The target is an alanine racemase N-terminal domain-containing protein from Gammaproteobacteria.

Target sequence: MTDIALNESLGYSYAQARERLRSALEDAGRAKDAAKLLAVSKTKPAAMIRQAWQLGQREFGENYLQEALEKQTELADLDGIVWHFIGPLQSNKTRSVAEHFDWVHSVDRLKIAKRLSEQRPTHLAPLNICLQVNVSREESKAGVLPEEVVELAKQVATLPNLHLRGLMAIPAPAEVSTLSASH

Starting nanobody, numbered sequentially along the chain: QVQLQESGGGLVQAGGSLKLSCTASGLTSSIDYMGWFRQIARKKREFVASINLSTGHTNYLDSVKGRFIISRDDAKNTLYLQMNSLKPEDTAVYYCAAIDGLGNNYGRNGYDYWGQGTQVTVSS

Backbone model:
Amino acid sequence: MTDIALNESLGYSYAQARERLRSALEDAGRAKDAAKLLAVSKTKPAAMIRQAWQLGQREFGENYLQEALEKQTELADLDGIVWHFIGPLQSNKTRSVAEHFDWVHSVDRLKIAKRLSEQRPTHLAPLNICLQVNVSREESKAGVLPEEVVELAKQVATLPNLHLRGLMAIPAPAEVSTLSASH
Amino acid sequence: QVQLQESGGGLVQAGGSLKLSCTASGLTSSIDYMGWFRQIARKKREFVASINLSTGHTNYLDSVKGRFIISRDDAKNTLYLQMNSLKPEDTAVYYCAAIDGLGNNYGRNGYDYWGQGTQVTVSS
């Protein structure tokens, strides 16, 4: 796909996403700024992020640490990017995430939160944290069980250099939504 | 709209002290963090100190640790920076900043609200 053709396709898709968000907020009776669009940019080249930035997008979500760090370097000339880490976070990667991201959505245990707290540079704003909840209750899925989330939140809320903002969850697969009358 | 107003800056000799104040007004929600930044001549704005208003936890720039003390008076919605043993290197415009608990993280450096700044000049 040429740069011209990519730019035209991205512009259309971005406008559609913005319109869907605007319409949903209006239908729900919510303020225009009650929600924000997070552009998930995993596996996308820095050139696409730059094009989205030129269209006004500032919030970008990345799943893979090394890919994200390389793109951050390539995009260092752009102002106002808010980097979200949304992928699985292992203990050996917490320092890089604490140093280079603004949000982490995938905190699901106290050990990770403590490492992020200790490793967040004091000259940066507190790292924004969402707790990931395993709403499906599947053992193979990431996230803390719903009944455990309040205690984790209380513990995380006391940690320095973090700002607990809320929860993150990945919905159950579509077969859950096909529940019919068992009758 | 939240507004932050700094005061207490001025000219002081090296070794002297100043106490900066920052009064918040227009609050419609809780402020979770507040901090002080400074800007020395055409350089980037530098972190000086912060406080978590829920836990009381504080952070300081290493070069001011032990000389500067951040504190607050919740009844007056006022943040303070006591600056002791001042050095010529502390000369800067000092800014107050705040993070809204319900904010959208639109602010620069991750702080939602900023004051206008107050000049501190330390003569040798």

All structures and binding outcomes described here come from a model, and none has been measured.

## Trial 1: L102Y and Y106W

With the CDR3 replacements L102Y and Y106W, the nanobody comes out behind the starting design in the prediction. Binder L102 has no stable contact, and tyrosine there only grazes target R165. Binder Y106 rests against target K36, while the larger tryptophan also reaches target E59, V82 and W103. The broader contact does not explain the loss.

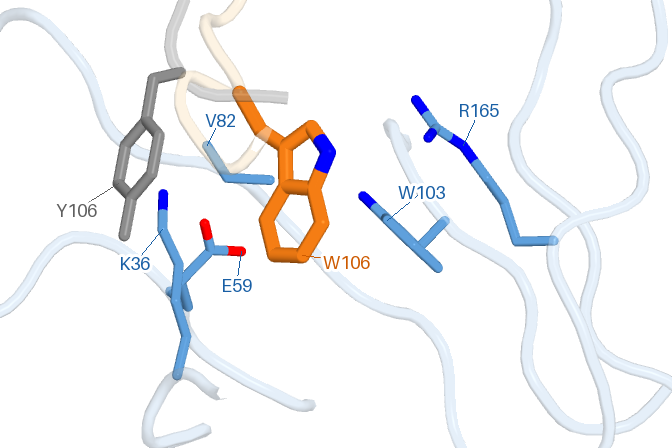
Y106W near target K36, E59, V82 and W103, with the old side chain gray, the new one orange and target residues blue. The close-ups each come from a single predicted structure, whose polar contacts are dashed; the text follows the consensus of the predictions, so the two can differ.

## Trial 2: G101S and Y106W

Pairing G101S with Y106W sends computed binding sharply down. Binder G101 originally brushes target H163 and R165, but the variant cannot be placed reliably on the target. Serine may restrict a backbone turn that glycine allows, although its effect is not isolated.

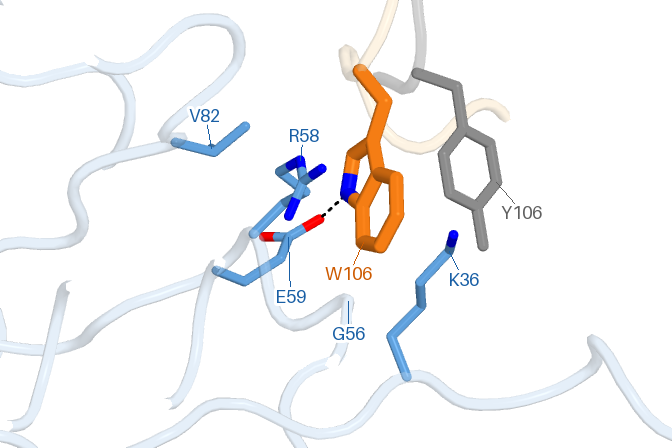
Y106W beside target K36, R58, E59 and V82.

## Trial 3: D100A and L102Y

D100A and L102Y together leave predicted affinity about level. The backbone hydrogen bonds from binder positions 100 and 103 to target R165 disappear, as does the packing of binder Y106 on target K36. In exchange, binder N104 and N105 hydrogen-bond to target K36 and N128, respectively. CDR3 appears to trade one set of contacts for a comparable one.

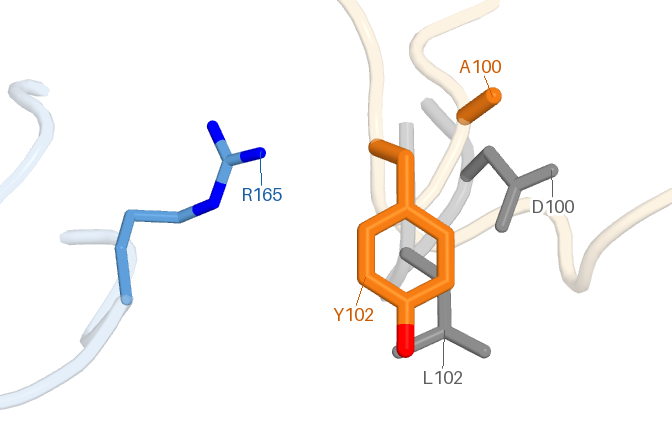
D100A and L102Y with target R165.

## Trial 4: Y106W

On its own, Y106W is expected to reduce affinity. The indole keeps the contact with target K36 and adds one with target E59, so lost packing is not the cause. Tyrosine's smaller ring and hydroxyl may better suit these charged neighbors. The starting sequence remains the working design.

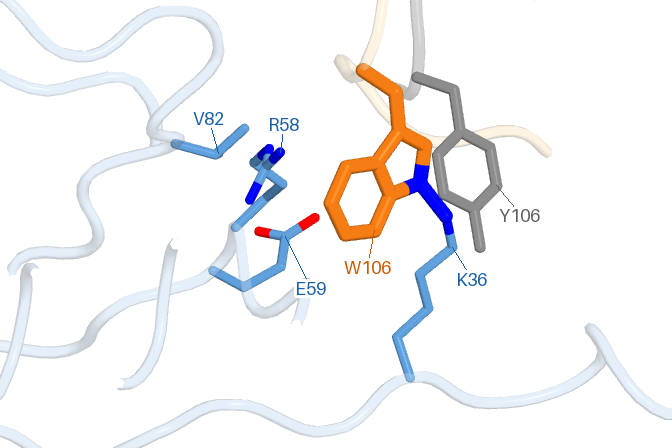
Y106W among target K36, R58, E59 and V82.

## Trial 5: Y111V

The CDR3 replacement Y111V is far inferior by the score. Binder Y111 lies against A125 in a target loop, and with valine the model finds no dependable binding arrangement. A short, branched side chain probably cannot cover the same surface, or support CDR3 as the tyrosine does.

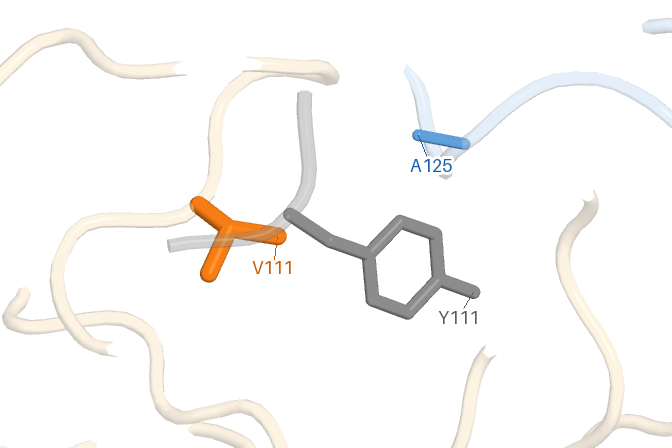
Y111V next to target A125.

## Trial 6: N52K and L102Y

Combining N52K in CDR2 with L102Y comes out ahead in the prediction. Binder N52 has no persistent contact, whereas the longer lysine hydrogen-bonds to the backbone of target A157 and packs against target T158, at the end of a helix. Exposed carbonyls at such a site generally welcome a positive charge. Binder Y33 and T55 also gain contacts nearby, although binder D32 lets go of target H163.

Binder Y102 again only skims target R165, so lysine is the likelier contributor, though it is not tested alone. Both replacements enter the working design.

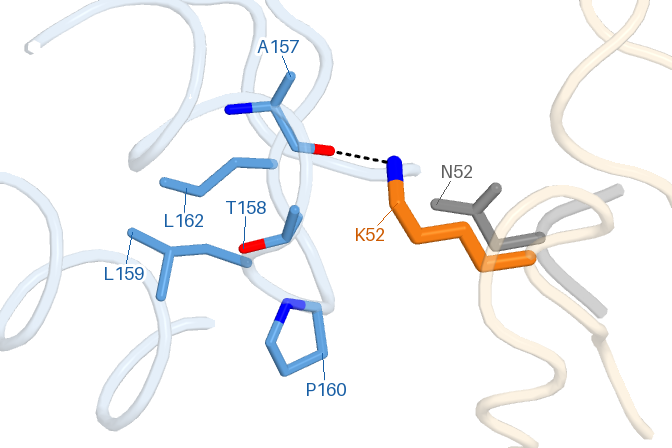
N52K beside target A157, T158, L159, P160 and L162.

## Trial 7: Y33K and G103T

Computed binding falls steeply with Y33K in CDR1 and G103T in CDR3. Binder Y33 packs against target P126 and L162 and hydrogen-bonds to the backbone of target N161 and L162, while binder G103 hardly meets target R165. The variant has no trustworthy pose. Losing the flat ring is a plausible cause, but threonine could also disturb CDR3.

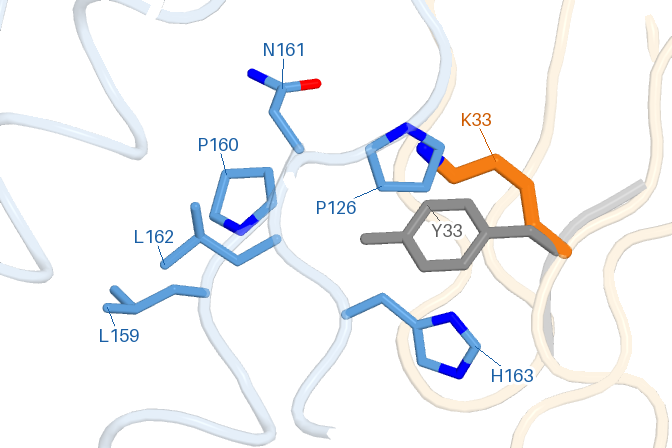
Y33K near target P126, N161, L162 and H163, with the variant laid onto the earlier design's pose.

## Trial 8: N59T and Y106Q

N59T in CDR2, together with Y106Q, is inferior to the working design by the score. The shorter threonine still touches target T122 but lacks the asparagine's hydrogen bond to target N161. Glutamine exchanges the tyrosine's packing on target V82 for hydrogen bonds to target K36 and E59. These new polar contacts apparently do not repay the two losses.

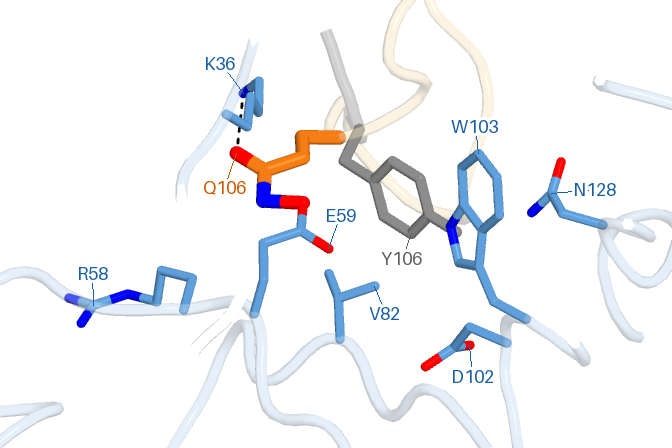
Y106Q with target K36, E59, V82 and W103.

## Trial 9: Y33E and K52Y

The replacements Y33E and K52Y are expected to reduce affinity greatly, and the model no longer settles on a pose. Glutamate puts a negative charge where a ring covered target P126 and L162. Tyrosine removes the amino group that bonded to the backbone of target A157. Either change could be responsible.

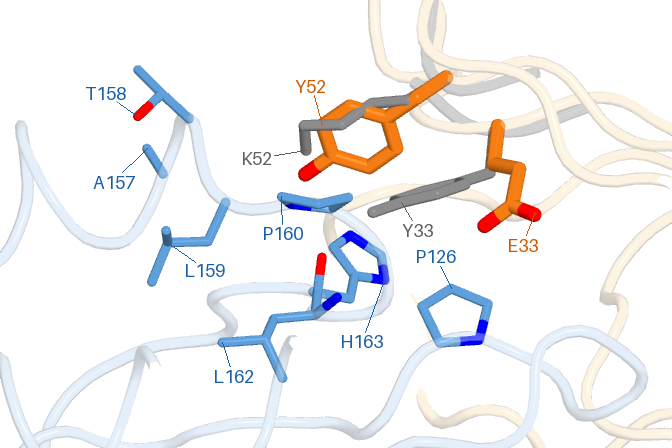
Y33E and K52Y near target P126, A157, T158 and L162, with the variant laid onto the earlier design's pose.

## Trial 10: D100A

Applied alone to the working design, D100A makes computed binding go up, and it is carried forward. Position 100 loses its backbone hydrogen bond to target R165, and alanine makes only glancing contacts. However, binder D32 regains its packing and hydrogen bond with target H163, and the backbone of binder G101 bonds to the same histidine. The benefit therefore seems indirect. It also appears to depend on context, since trial 3, which differs only in lacking K52, shows no gain.

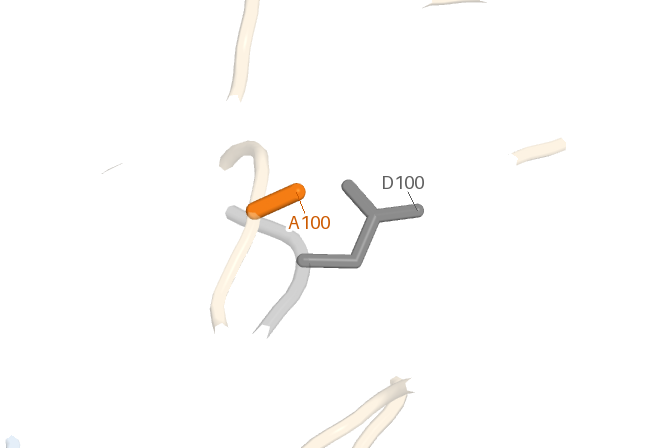
D100A, with no target residue close enough to be drawn.

## Trial 11: Y111F and D112N

Y111F and D112N put the design far behind in the prediction. Binder Y111 packs against target A125 and P126, but phenylalanine merely brushes the proline. Neutral asparagine loses the salt bridge from binder D112 to target R165, and a new one between binder R108 and target D102 does not compensate. Both replacements are chemically conservative, yet the hydroxyl, the charge or both seem to matter.

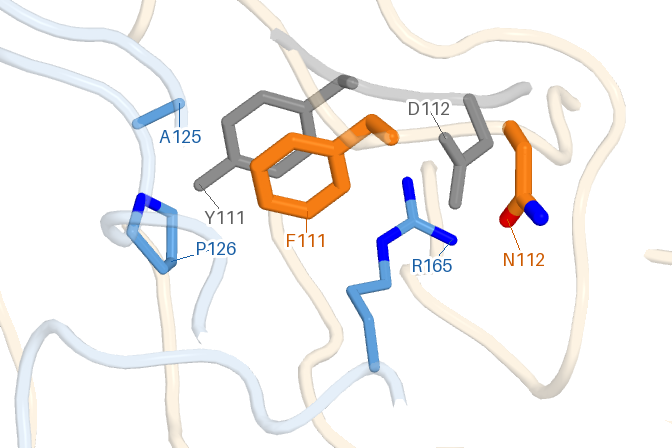
Y111F and D112N with target A125, P126 and R165.

## Trial 12: Y33F and S54L

Y33F, combined with S54L in CDR2, is expected to enhance affinity. Phenylalanine gives up the tyrosine's backbone hydrogen bonds and its packing on target L162, but stays against target P126 and H163, suggesting that the ring matters more than the hydroxyl. Leucine supplies nonpolar packing on target A157, which serine scarcely reaches. Binder K52 loses some packing but gains a hydrogen bond to the backbone of target L159. The credit cannot be divided, and both replacements join the working design.

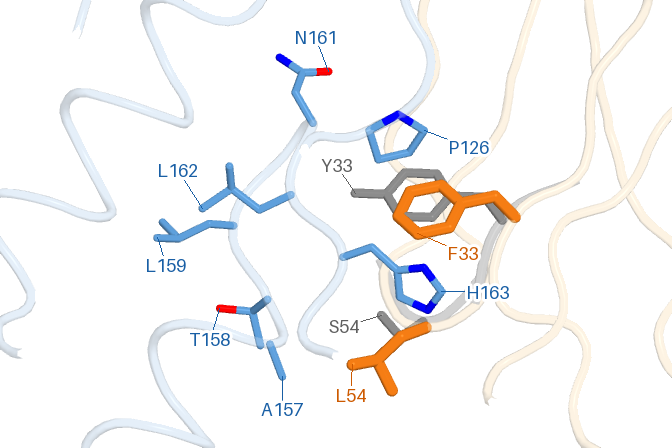
Y33F and S54L near target P126, A157, L162 and H163.

## Trial 13: G103Q

G103Q leaves computed binding essentially unchanged and is not retained. Binder position 103 hydrogen-bonds to target R165 through its backbone, which glutamine can do as well as glycine. An added backbone bond from binder A100 to the same arginine brings no evident benefit.

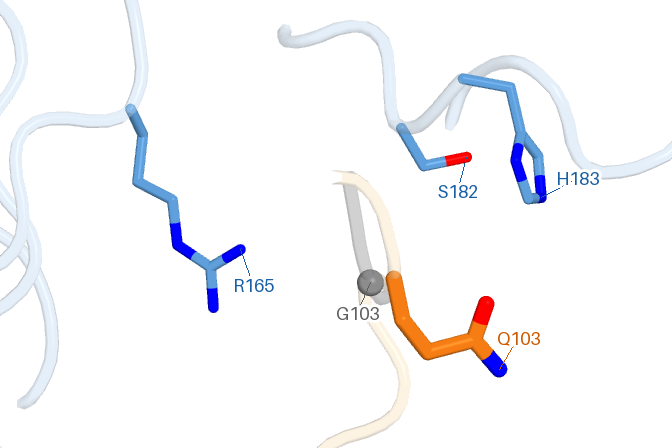
G103Q near target R165, S182 and H183.

## Trial 14: D32L and Y106D

With D32L in CDR1 and Y106D, computed binding goes down. Leucine still packs against target H163 but cannot form the aspartate's hydrogen bond. Binder Y106 by now packs against target K36, E59 and V82 and hydrogen-bonds to that glutamate. The short aspartate barely reaches these residues and may be repelled by target E59.

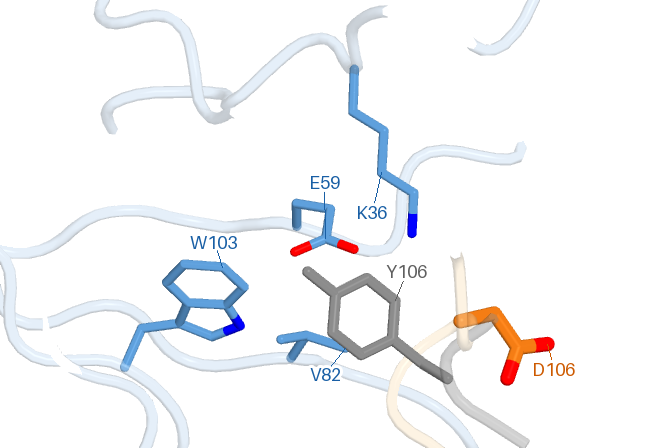
Y106D facing target K36, E59, V82 and W103.

## Trial 15: I99N and Y106E

The CDR3 pair I99N and Y106E is markedly inferior by the score. Polar asparagine leaves target P126, where isoleucine packs, for target H163. Glutamate retains only a faint contact with target K36, and binder K52 loses its bond to the backbone of target L159. Giving up two packing side chains at once probably accounts for much of the drop.

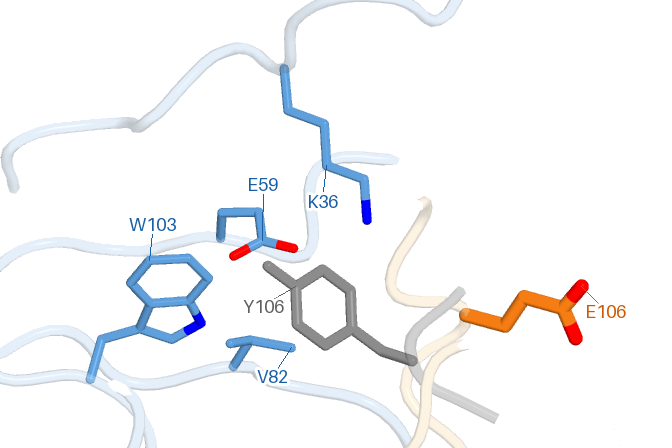
Y106E beside target K36, E59, V82 and W103.

## Trial 16: F33Y and K52G

F33Y with K52G comes out behind in the prediction. Tyrosine keeps the ring contacts and restores a hydrogen bond to the backbone of target L162. Glycine, however, forfeits the lysine's bonds to the backbone of target A157, L159 and L162. Since tyrosine serves at position 33 in earlier working designs, the missing lysine is the likelier cause.

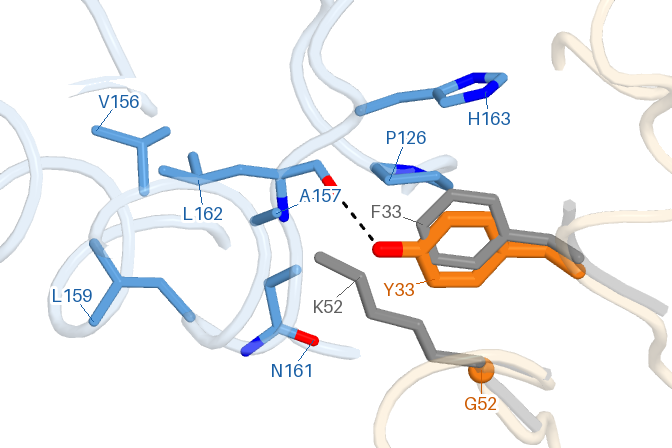
F33Y and K52G with target P126, A157, L159, L162 and H163.

## Trial 17: G103R and N104E

G103R and N104E make little difference to predicted affinity and are not adopted. In place of glycine's backbone bond to target R165, arginine forms a salt bridge with target E59 and packs against target W103. Meanwhile, binder Y106 loses its contacts with target K36 and E59, and glutamate at binder position 104 holds target K36 less closely than asparagine does. The gains and losses seem to cancel.

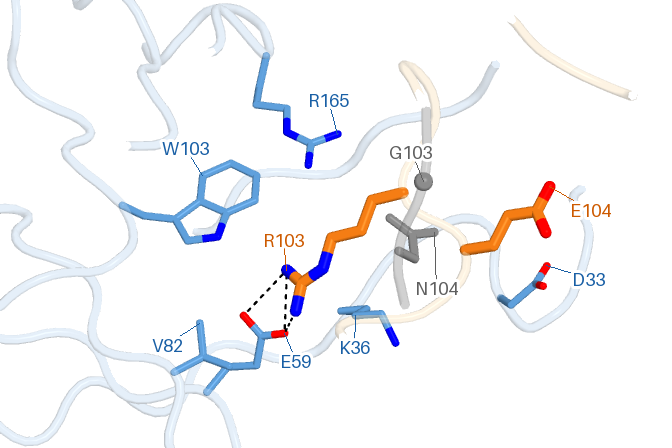
G103R and N104E near target K36, E59, W103 and R165.

## Trial 18: K52W

Alone, K52W is expected to reduce affinity substantially. Tryptophan packs against target P126, L162 and H163 instead of making the lysine's backbone hydrogen bonds. The pose shifts, pulling binder F33 off target H163, binder L54 off target A157 and binder T55 off target T158. This site appears to need a slender, charged donor rather than a bulky ring.

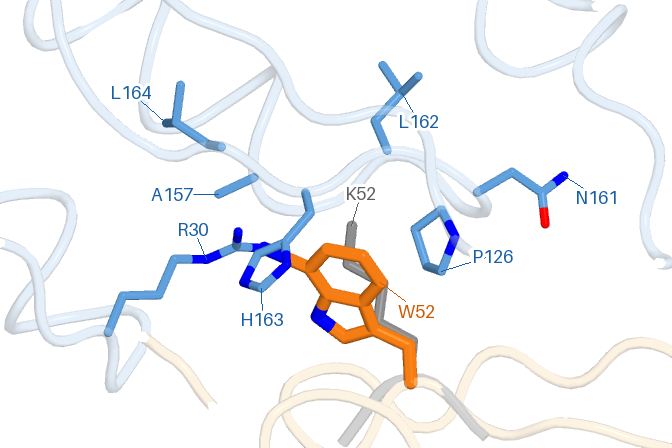
K52W near target P126, A157, L162 and H163.

## The resulting design

The best design overall is that of trial 12, carrying Y33F, N52K, S54L, D100A and L102Y. It is far ahead of the start in the prediction, and its interface is modelled with confidence.

Final sequence: QVQLQESGGGLVQAGGSLKLSCTASGLTSSIDFMGWFRQIARKKREFVASIKLLTGHTNYLDSVKGRFIISRDDAKNTLYLQMNSLKPEDTAVYYCAAIAGYGNNYGRNGYDYWGQGTQVTVSS

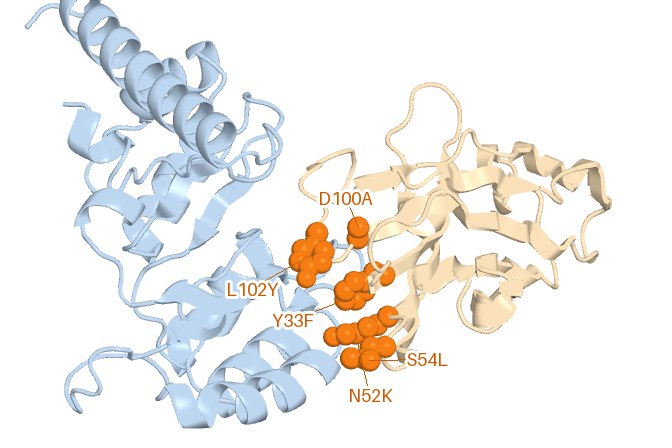
The whole final complex, with the target pale blue, the binder pale orange and the side chains that differ from the start as orange spheres.

## What the target wants from a binder

The predictions favor lysine at binder position 52, bonding to the target backbone at A157, L159 and L162, with binder L54 and T55 packing on the adjoining helix. They favor an aromatic ring at binder position 33 against target P126 and H163, and tyrosines at binder positions 106, against target K36, E59 and V82, and 111, against target A125.

Alanine is preferred to aspartate at binder position 100 once K52 is present, and position 103 tolerates glutamine. On weaker evidence from paired replacements, the predictions also support keeping binder D32 and N59 as hydrogen-bond partners, I99 for nonpolar packing, G101 and the acidic D112.

The clearest changes to avoid are tryptophan at binder position 52 or 106 and valine at 111, each unfavorable alone. Charged residues at 33 and acidic ones at 106 also fare poorly, though only in pairs. On this target, additional contacts do not by themselves raise predicted affinity.